Minibinder edits against a Sphingomonas DUF4142 protein

The target is a DUF4142 domain-containing protein from an unclassified Sphingomonas.

Target sequence: MRLAPIALTGLGFLALAGCASSEAPRERASGNYGRPPIVIRPLFPADYMAAASSIDLFVIRSSELAQTRAASPGTRDLARAMIADHNGTSAQLSFAGRRLNLLPAAALLPAHQAMFDELSASGDFDATYRRQQTAVHQAALKLHGDFAARGESPTLRTVARNAAPIERRHLDVLRRM

Starting binder sequence: MSRSEIIDELYDITINALHEVQQLAREVREAERRGFGSEDAKRIVRRLSSIVLRMMSADYILD

The predicted pose of the binder on its target:
């Protein structure tokens, strides 16, 4: 029978972008205990599509929740901009995916679902939202930047090149809050 | 150009046109939020004209 061991690549690395900056992996570097050097693997188109579309889905869903749950008008204004901009990126991903027979994520990746559940249960919604948006946008900027430079699909590299400045702009706003 | 290369070019042009329209739409929403003035209208129309000119540069595919 056929198994799909697809998930072993650079897409585990959206968690990678999270691993590289926001979340330490459980393995720590401790001298030369057999850890390979840190190598940035080329992103494959399917892994990029899954990661990028799940980021968009998470930002959109968390921002829709923020429109009703956020206490600050500034947070609600940011949420509206997030929804609009990430819907735009999602549309580019969906169109490019047609060239490659790749579909955007229909459900959040497990790590993004866990973040959404945390946000839904949060006591300080605005603080949790801002922290999560910052972490996800840092991961997105790295994901899109890496794929724009080294991605294995010219069509998706165009999407990544368009998305990276948008992620940067969102991070700039988040840092000023 | 091969057929596959032509299709890739058409996807690229379309993705970039979509991106430009999305950024124009963002500029319109931001201008509305700030209180729309005549300089905003001029800037938005100039950006639309620029987008149209870039789309017209795809005529090379017709060759």
């Amino acid at each position: 029978m056929r198994l799909a061991p697809i998930a072993l690549t650079g897409l585990g690395f959206l968690a990678l972008a999270g691993c590289a900056s926001s979340e330490a992996p459980r393995e720590r570097a401790s001298g030369n205990y057999g850890r390979p050097p840190i190598v940035i693997r080329p992103l494959f188109p399917a892994d990029y599509m899954a990661a990028a579309s799940s980021i968009d889905l998470f930002v959109i869903r968390s921002s829709e929740l923020a429109q009703t749950r956020a206490a600050s008008p500034g947070t609600r204004d940011l949420a509206r901009a997030m929804i609009a901009d990430h819907n735009g990126t999602s549309a580019q991903l969906s169109f490019a995916g047609r060239r490659l027979n790749l579909l955007p994520a229909a459900a959040l990746l497990p790590a993004h679902q866990a973040m959404f559940d945390e946000l839904s249960a949060s006591g300080d919604f605005d603080a949790t939202y801002r922290r999560q948006q910052t972490a996800v946008h840092q991961a997105a900027l790295k994901l899109h930047g890496d794929f724009a430079a080294r991605g294995e699909s010219p069509t998706l590299r165009t999407v990544a090149r368009n998305a990276a400045p948008i992620e940067r702009r969102h991070l700039d706003v988040l840092r000023r809050m | 150009m091969s057929r596959s290369e032509i299709i890739d070019e058409l996807y690229d042009i379309t993705i970039n046109a979509l991106h430009e329209v999305q950024q124009l739409a963002r500029e319109v929403r931001e201008a509305e939020r700030r209180g729309f003035g005549s300089e905003d209208a001029k800037r938005i129309v100039r950006r639309l004209s620029s987008i149209v000119l870039r789309m017209m540069s795809a005529d090379y595919i017709l060759d």

All structures and outcomes here are model predictions, and none comes from an experiment.

Round 1 changes the starting binder's Asp12 to Asn and Arg26 to Ile, both in the first helix. The variant's predicted affinity for the target decreases. Asn12 keeps the hydrogen bond to target Thr158 but gives up a negative charge. Arg26 lies against target Arg169 despite their like charges, whereas Ile26 rests on target Asp85, a poor partner for a hydrocarbon side chain. Binder Gln22 also shifts its hydrogen bond from the backbone of target Gly88 to that of Ala84. Either edit could be responsible, and the starting design remains the current lead.

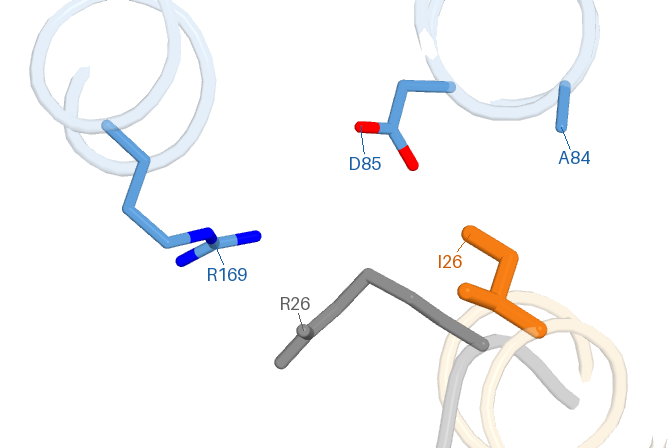
Arg26 to Ile near target Ala84, Asp85 and Arg169, with the old side chain in gray, the new one in orange and target residues in blue. Throughout, dashed lines are the polar contacts of just the one model drawn; the text goes by what most predictions agree on, which may be fewer bonds.

Round 2 combines Ser4 to Thr, Ile7 to Asp and Arg26 to Glu. Applied to this binder, the edits yield a far looser binder in the prediction. In the current lead, Ser4 hydrogen-bonds to target Arg99 and Ile7 leans against the same residue. Acids near target Arg99 and Arg169 look complementary, but Asp7 removes a nonpolar surface and Glu26 might be repelled by target Asp85. The model cannot place the variant reliably, so these remain guesses, and the edits are dropped.

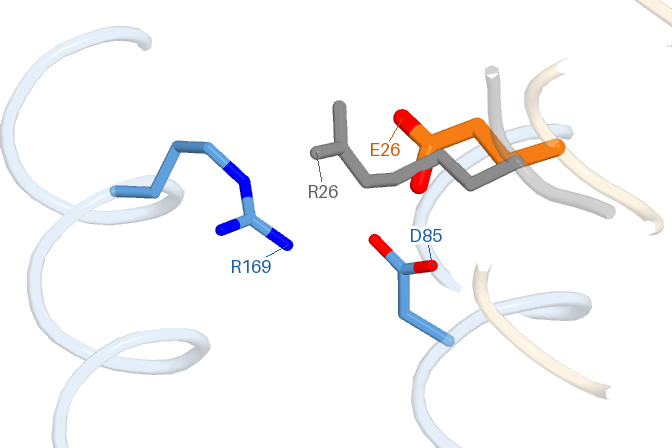
Arg26 to Glu, with target Asp85 and Arg169.

Round 3 changes Asn16 to Ser and Gln22 to Leu. The variant's modelled grip on the target loosens greatly. Asn16 normally hydrogen-bonds to target Asn162, and Gln22 to target Gln92 and the backbone of Gly88. Serine may be too short to reach, and leucine's side chain cannot form hydrogen bonds. With no dependable bound structure to check this against, the cause is uncertain. Neither edit is kept.

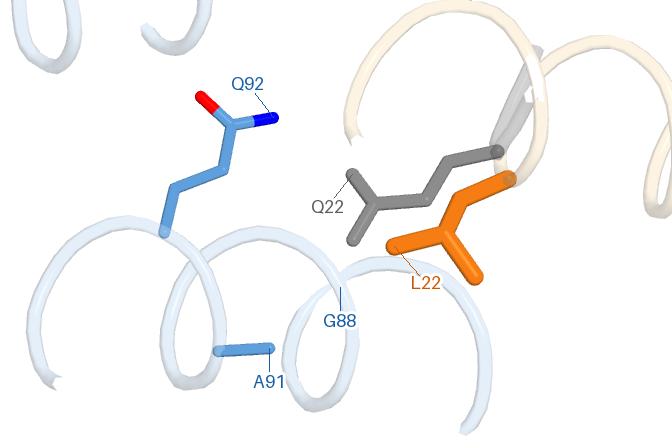
Gln22 to Leu, with the variant laid onto the earlier design's pose beside target Gly88, Ala91 and Gln92.

Round 4 changes His19 to Phe, Glu32 to Asp and Phe36 to Asp. The model output is improved binding to the target. Position 19, in the first helix, trades a hydrogen bond to target Gln92 for contact with the nonpolar Ile166, while staying against Asn162. Binder Tyr11 also reaches target Arg98, and Met56 in the second helix reaches target Phe95. Positions 32 and 36, the latter in a loop, make no lasting target contact before or after, though they could act through the binder's fold or charge. The credit cannot be divided, and all three edits enter the current lead.

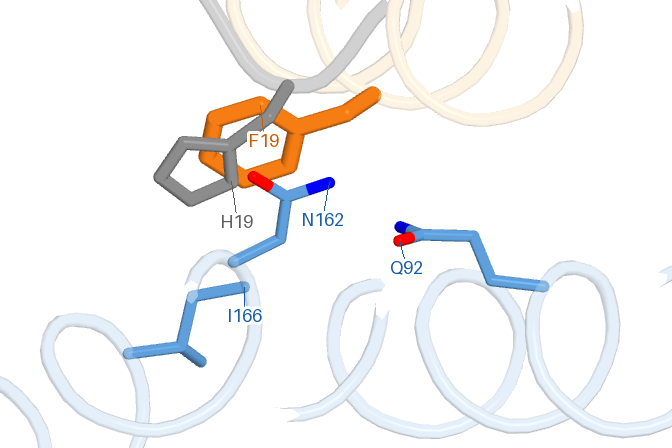
His19 to Phe, with target Gln92, Asn162 and Ile166.

Round 5 changes Tyr11 to Phe. With this edit in place, the binder is predicted to bind about as before. Both rings sit among target Phe95, Arg98, Arg99 and Thr155, which suggests that the ring does the work and the hydroxyl adds little. The current lead keeps Tyr11.

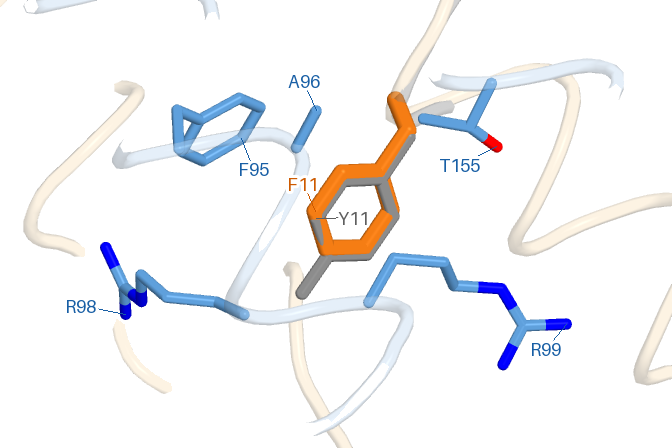
Tyr11 to Phe, with target Phe95, Ala96, Arg98, Arg99 and Thr155.

Round 6 changes Ser4 to Asp and Phe19 to Asn. The variant's computed affinity increases. Asp4 keeps a backbone hydrogen bond with target Arg99 and replaces serine's side-chain hydrogen bond with a salt bridge. Asn19 leaves target Ile166 and hydrogen-bonds to both Gln92 and Asn162, matching amide with amide. Elsewhere, binder Arg26 gains a salt bridge to target Asp85, and Leu62 meets target Arg98. The new polar contacts plausibly help, but neither edit is isolated here. Both are carried forward.

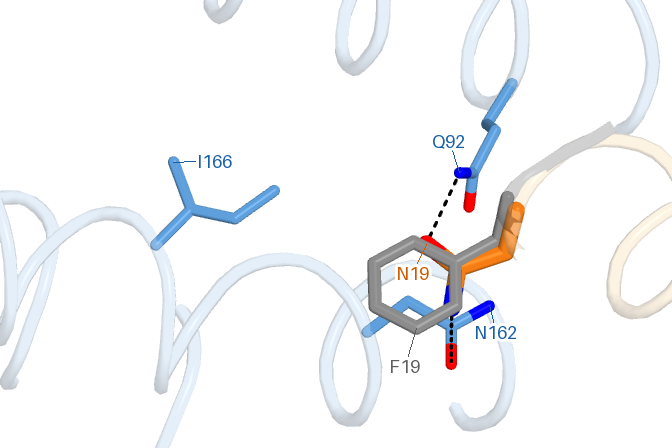
Phe19 to Asn, with target Gln92, Asn162 and Ile166.

Round 7 changes Met56 to Phe and Leu62 to Met in the second helix. The pair is predicted to yield a looser binder. Phe56 still touches target Phe95, but the backbone hydrogen bond between position 56 and target Arg98 disappears. Met62 does not keep leucine's contact with Arg98 either. The bulkier ring may seat this helix less well, though its effect cannot be separated from that of Met62. The current lead is unchanged.

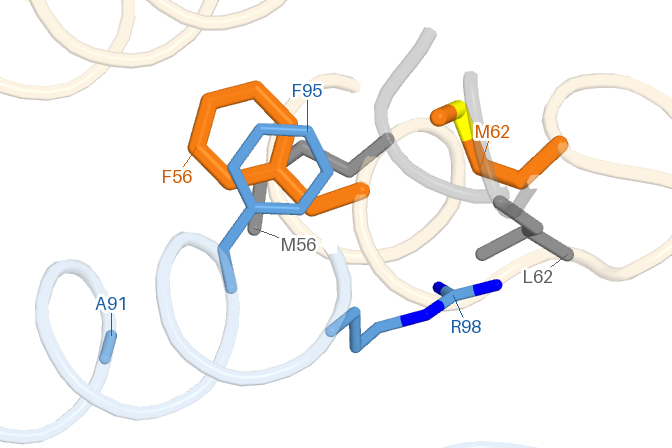
Met56 to Phe and Leu62 to Met, with target Ala91, Phe95 and Arg98.

Round 8 combines Asn16 to Asp, Arg29 to Glu and Met56 to Trp. The predicted grip loosens sharply. Asp16 keeps the hydrogen bond to target Asn162 and adds a salt bridge to Arg161. However, reversing the charge at position 29, in the first helix, removes a salt bridge to target Asp85 and leaves only a glancing contact with Arg80. Trp56, like Phe56, stays on target Phe95 but loses the backbone bond to Arg98. These losses may outweigh the new bridge, and the set is discarded.

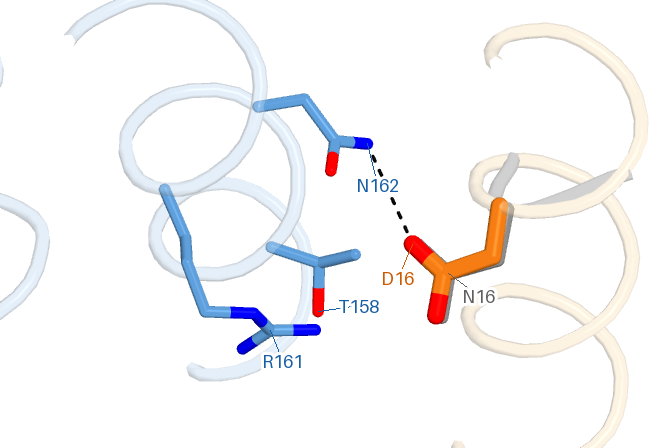
Asn16 to Asp, with target Thr158, Arg161 and Asn162.

Round 9 changes Asp4 to Asn and Arg26 to Leu. The model reports severely impaired binding. Asn4 only grazes target Arg99, losing both the salt bridge and the backbone hydrogen bond. Leu26 lies against target Arg169 and cannot bridge to Asp85, and binder Gln22 again slips off the backbone of target Gly88. Weakening two widely separated attachment points at once could explain the size of the drop. Neither edit is retained.

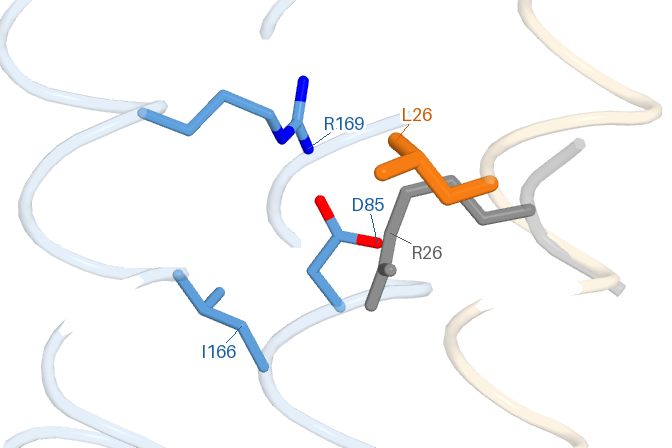
Arg26 to Leu, with target Asp85, Ile166 and Arg169.

Round 10 changes Asn16 to Arg, Leu24 to Lys and Asp63 to Asn. With these in place, the binder is expected to bind more loosely. Arg16 loses the hydrogen bond to target Asn162 and merely brushes Thr158, and its charge may be unwelcome near target Arg161. Position 24 stays off the interface, while the terminal residue 63 loses its faint contact with target Arg99. Position 16 offers the most visible explanation, but an unproven one. The current lead stands.

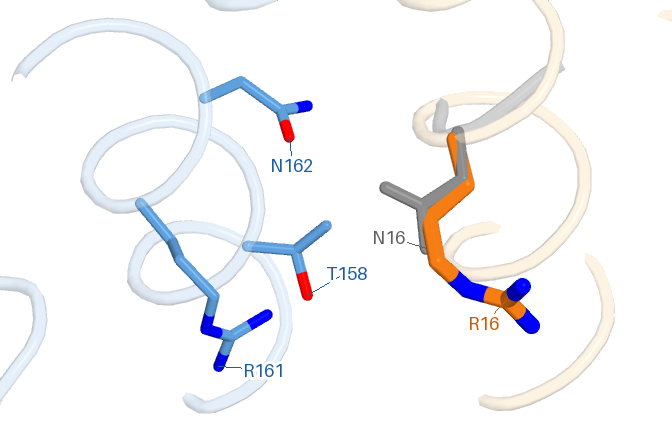
Asn16 to Arg, with target Thr158, Arg161 and Asn162.

Round 11 changes Tyr11 to Trp and Arg33 to Gln. Predicted affinity decreases. Trp11 contacts target Phe95, Arg98 and Arg99 but not Thr155, and binder Asp4 loses its salt bridge to Arg99. Gln33 gives up arginine's salt bridge to target Asp77. The larger ring may disturb the site around Arg99, or the lost charge may be the cause. Both edits are dropped.

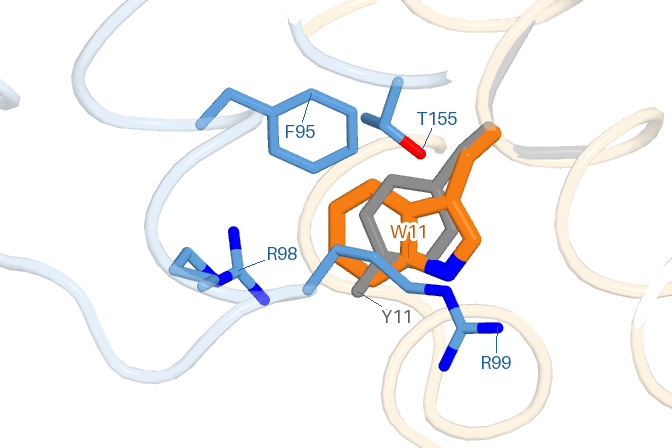
Tyr11 to Trp, with the old binder laid onto the new pose beside target Phe95, Arg98, Arg99 and Thr155.

Round 12 changes Ala17 to Leu in the first helix. The edit yields a binder that the model rates about equal to the current lead. Neither side chain makes sustained contact with the target, so the extra nonpolar surface has no partner there. Binder Leu62 loses its contact with target Arg98 at no apparent cost. Ala17 stays.

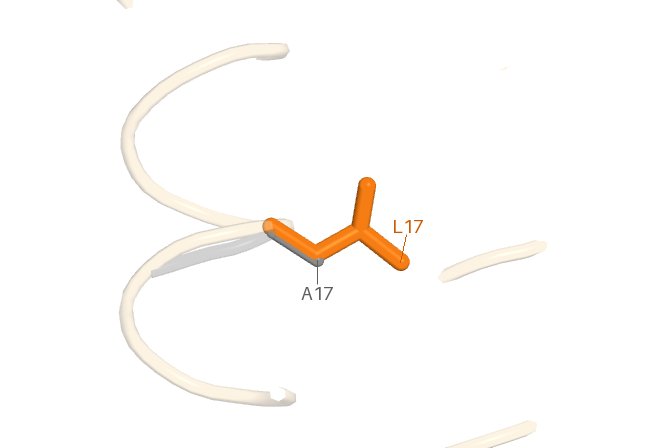
Ala17 to Leu, with no target residue close enough to be drawn.

Round 13 changes Asp59 to Leu in the second helix. The variant's computed grip on the target tightens. Asp59 has no stable target contact, whereas Leu59 settles against target Phe95, which binder Tyr11, Thr14, Ile15 and Met56 already surround. Covering more of that ring with a nonpolar side chain is the likely benefit. The binder's end also rearranges: Tyr60 meets target Arg98 and Asp63 rests on Arg99, while Met56 and Leu62 let go of Arg98 and Tyr11 leaves target Thr155. Leu59 joins the current lead.

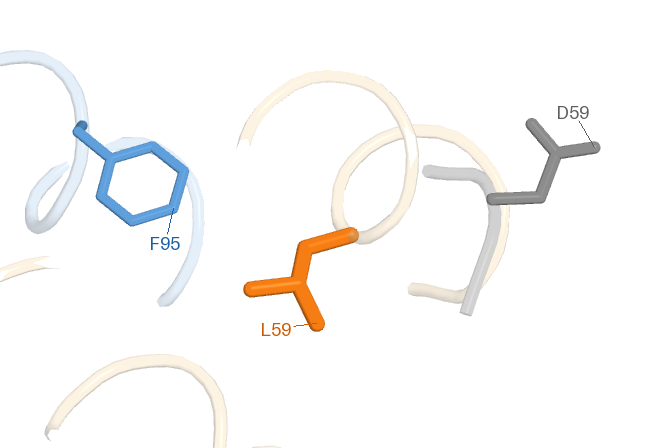
Asp59 to Leu, with the old binder laid onto the new pose beside target Phe95.

Round 14 combines Thr14 to Ile, Ile15 to Met and Leu59 to Trp. The model output is greatly impaired binding. All three positions still touch target Phe95, and Met15 keeps isoleucine's contacts with target Gln92, Ala96, Thr158 and Val159 while adding Thr155. Binder Asp63 loses its salt bridge to target Arg99, and Leu18 leaves target Ala91. The contacts do not readily explain so large a fall, though crowding around Phe95 is possible. None of the edits is kept.

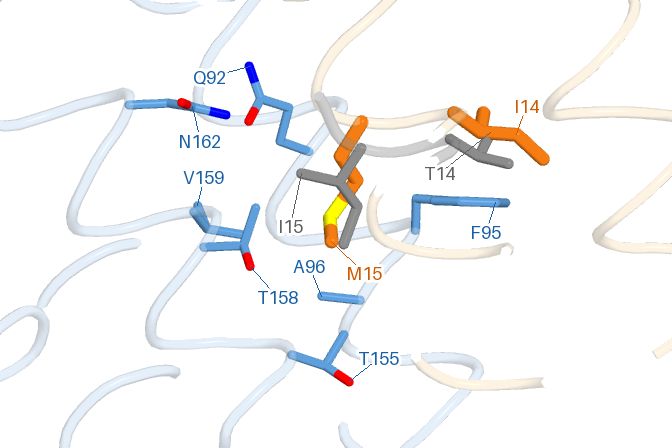
Ile15 to Met and Thr14 to Ile, with target Gln92, Phe95, Ala96, Thr155, Thr158, Val159 and Asn162.

Round 15 changes Asp4 to Gln. With Gln4, the binder is predicted to bind much as before. It keeps the backbone hydrogen bond with target Arg99 and substitutes a side-chain hydrogen bond for the salt bridge. Charge therefore seems dispensable here, provided the residue stays engaged with Arg99, which Asn4 in round 9 scarcely does. The current lead keeps Asp4.

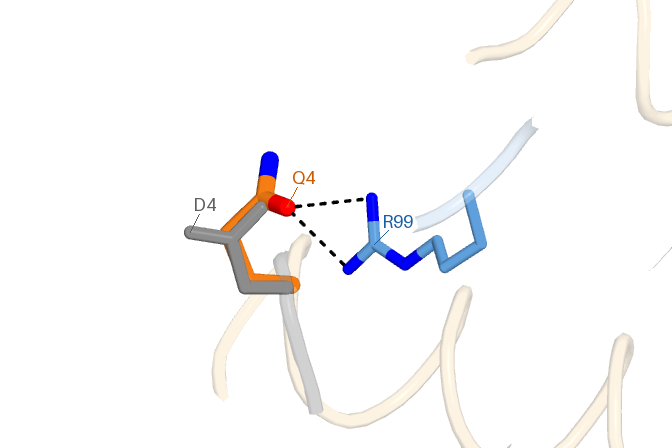
Asp4 to Gln, with the old binder laid onto the new pose beside target Arg99.

Round 16 changes Asn19 back to Phe. Predicted affinity is roughly maintained. The hydrogen bonds to target Gln92 and Asn162 give way to ring contacts with Asn162 and Ile166, apparently an even trade. This cautions against crediting round 6 to Asn19 alone. As in round 15, binder Arg26 loses its bridge to target Asp85 without an evident penalty. Asn19 remains.

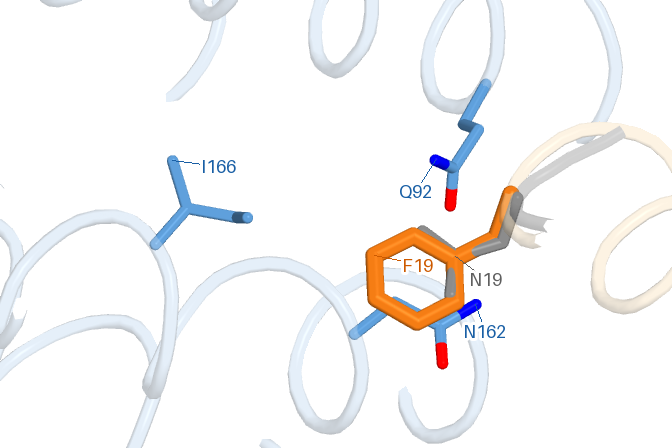
Asn19 to Phe, with the old binder laid onto the new pose beside target Gln92, Asn162 and Ile166.

Round 17 changes Asp8 to Tyr and Leu18 to Phe in the first helix. The pair yields a much looser binder in the model. Tyr8 abandons the salt bridge to target Arg99 for contact with Pro154, and binder Asp4 loses its bridge to Arg99 too. Phe18 keeps target Ala91 and Gln92 and adds Gly88 and Phe13, but binder Gln22 loses its bond to the Gly88 backbone. Lost charge pairing and displacement by the larger ring are both plausible causes. The edits are dropped.

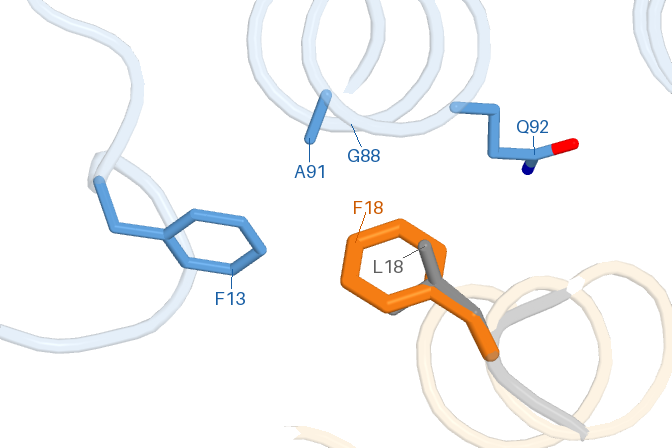
Leu18 to Phe, with the old binder laid onto the new pose beside target Phe13, Gly88, Ala91 and Gln92.

The best design overall is the one from round 13, which has a confidently modelled interface and is predicted to bind far better than the start. Its net edits are Ser4 to Asp, His19 to Asn, Glu32 to Asp, Phe36 to Asp and Asp59 to Leu.

Final binder sequence: MSRDEIIDELYDITINALNEVQQLAREVREADRRGDGSEDAKRIVRRLSSIVLRMMSALYILD

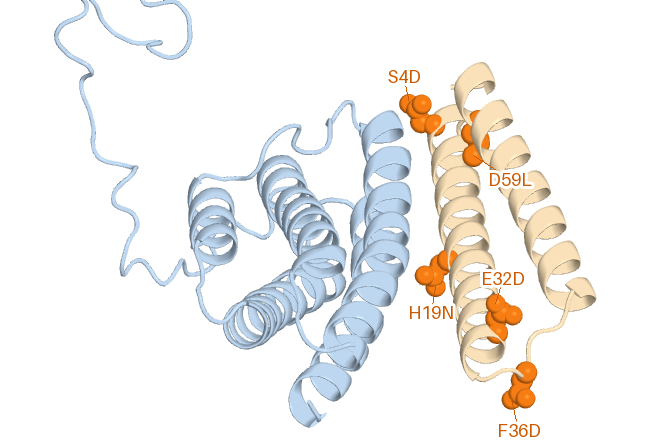
The whole final complex, with the target in pale blue, the binder in pale orange and the side chains that differ from the start as orange spheres.

The predictions favor a close nonpolar fit around target Phe95, supplied by binder Tyr or Phe at 11, Thr14, Ile15, Met56 and Leu59, with Leu18 alongside on target Ala91 and Gln92. Leu59 is the only edit that improves predicted binding on its own. Around target Arg99, they favor Asp or Gln at binder position 4, a nonpolar Ile7 and an acidic Asp8. Binder Asp12, Asn16 and Gln22 supply hydrogen bonds to target Thr158, Asn162, Gln92 and the Gly88 backbone, while position 19 accepts either Asn or Phe. Near target Asp85, the preference is for arginines at binder positions 26 and 29.

The predictions disfavor larger aromatic rings at binder positions 11, 18, 56 and 59, removing those arginines or Asp8, and replacing Asn16 or Gln22. Each of these warnings comes from combined edits, so none convicts a single residue. Added nonpolar bulk that misses the target, as at position 17, brings no predicted gain.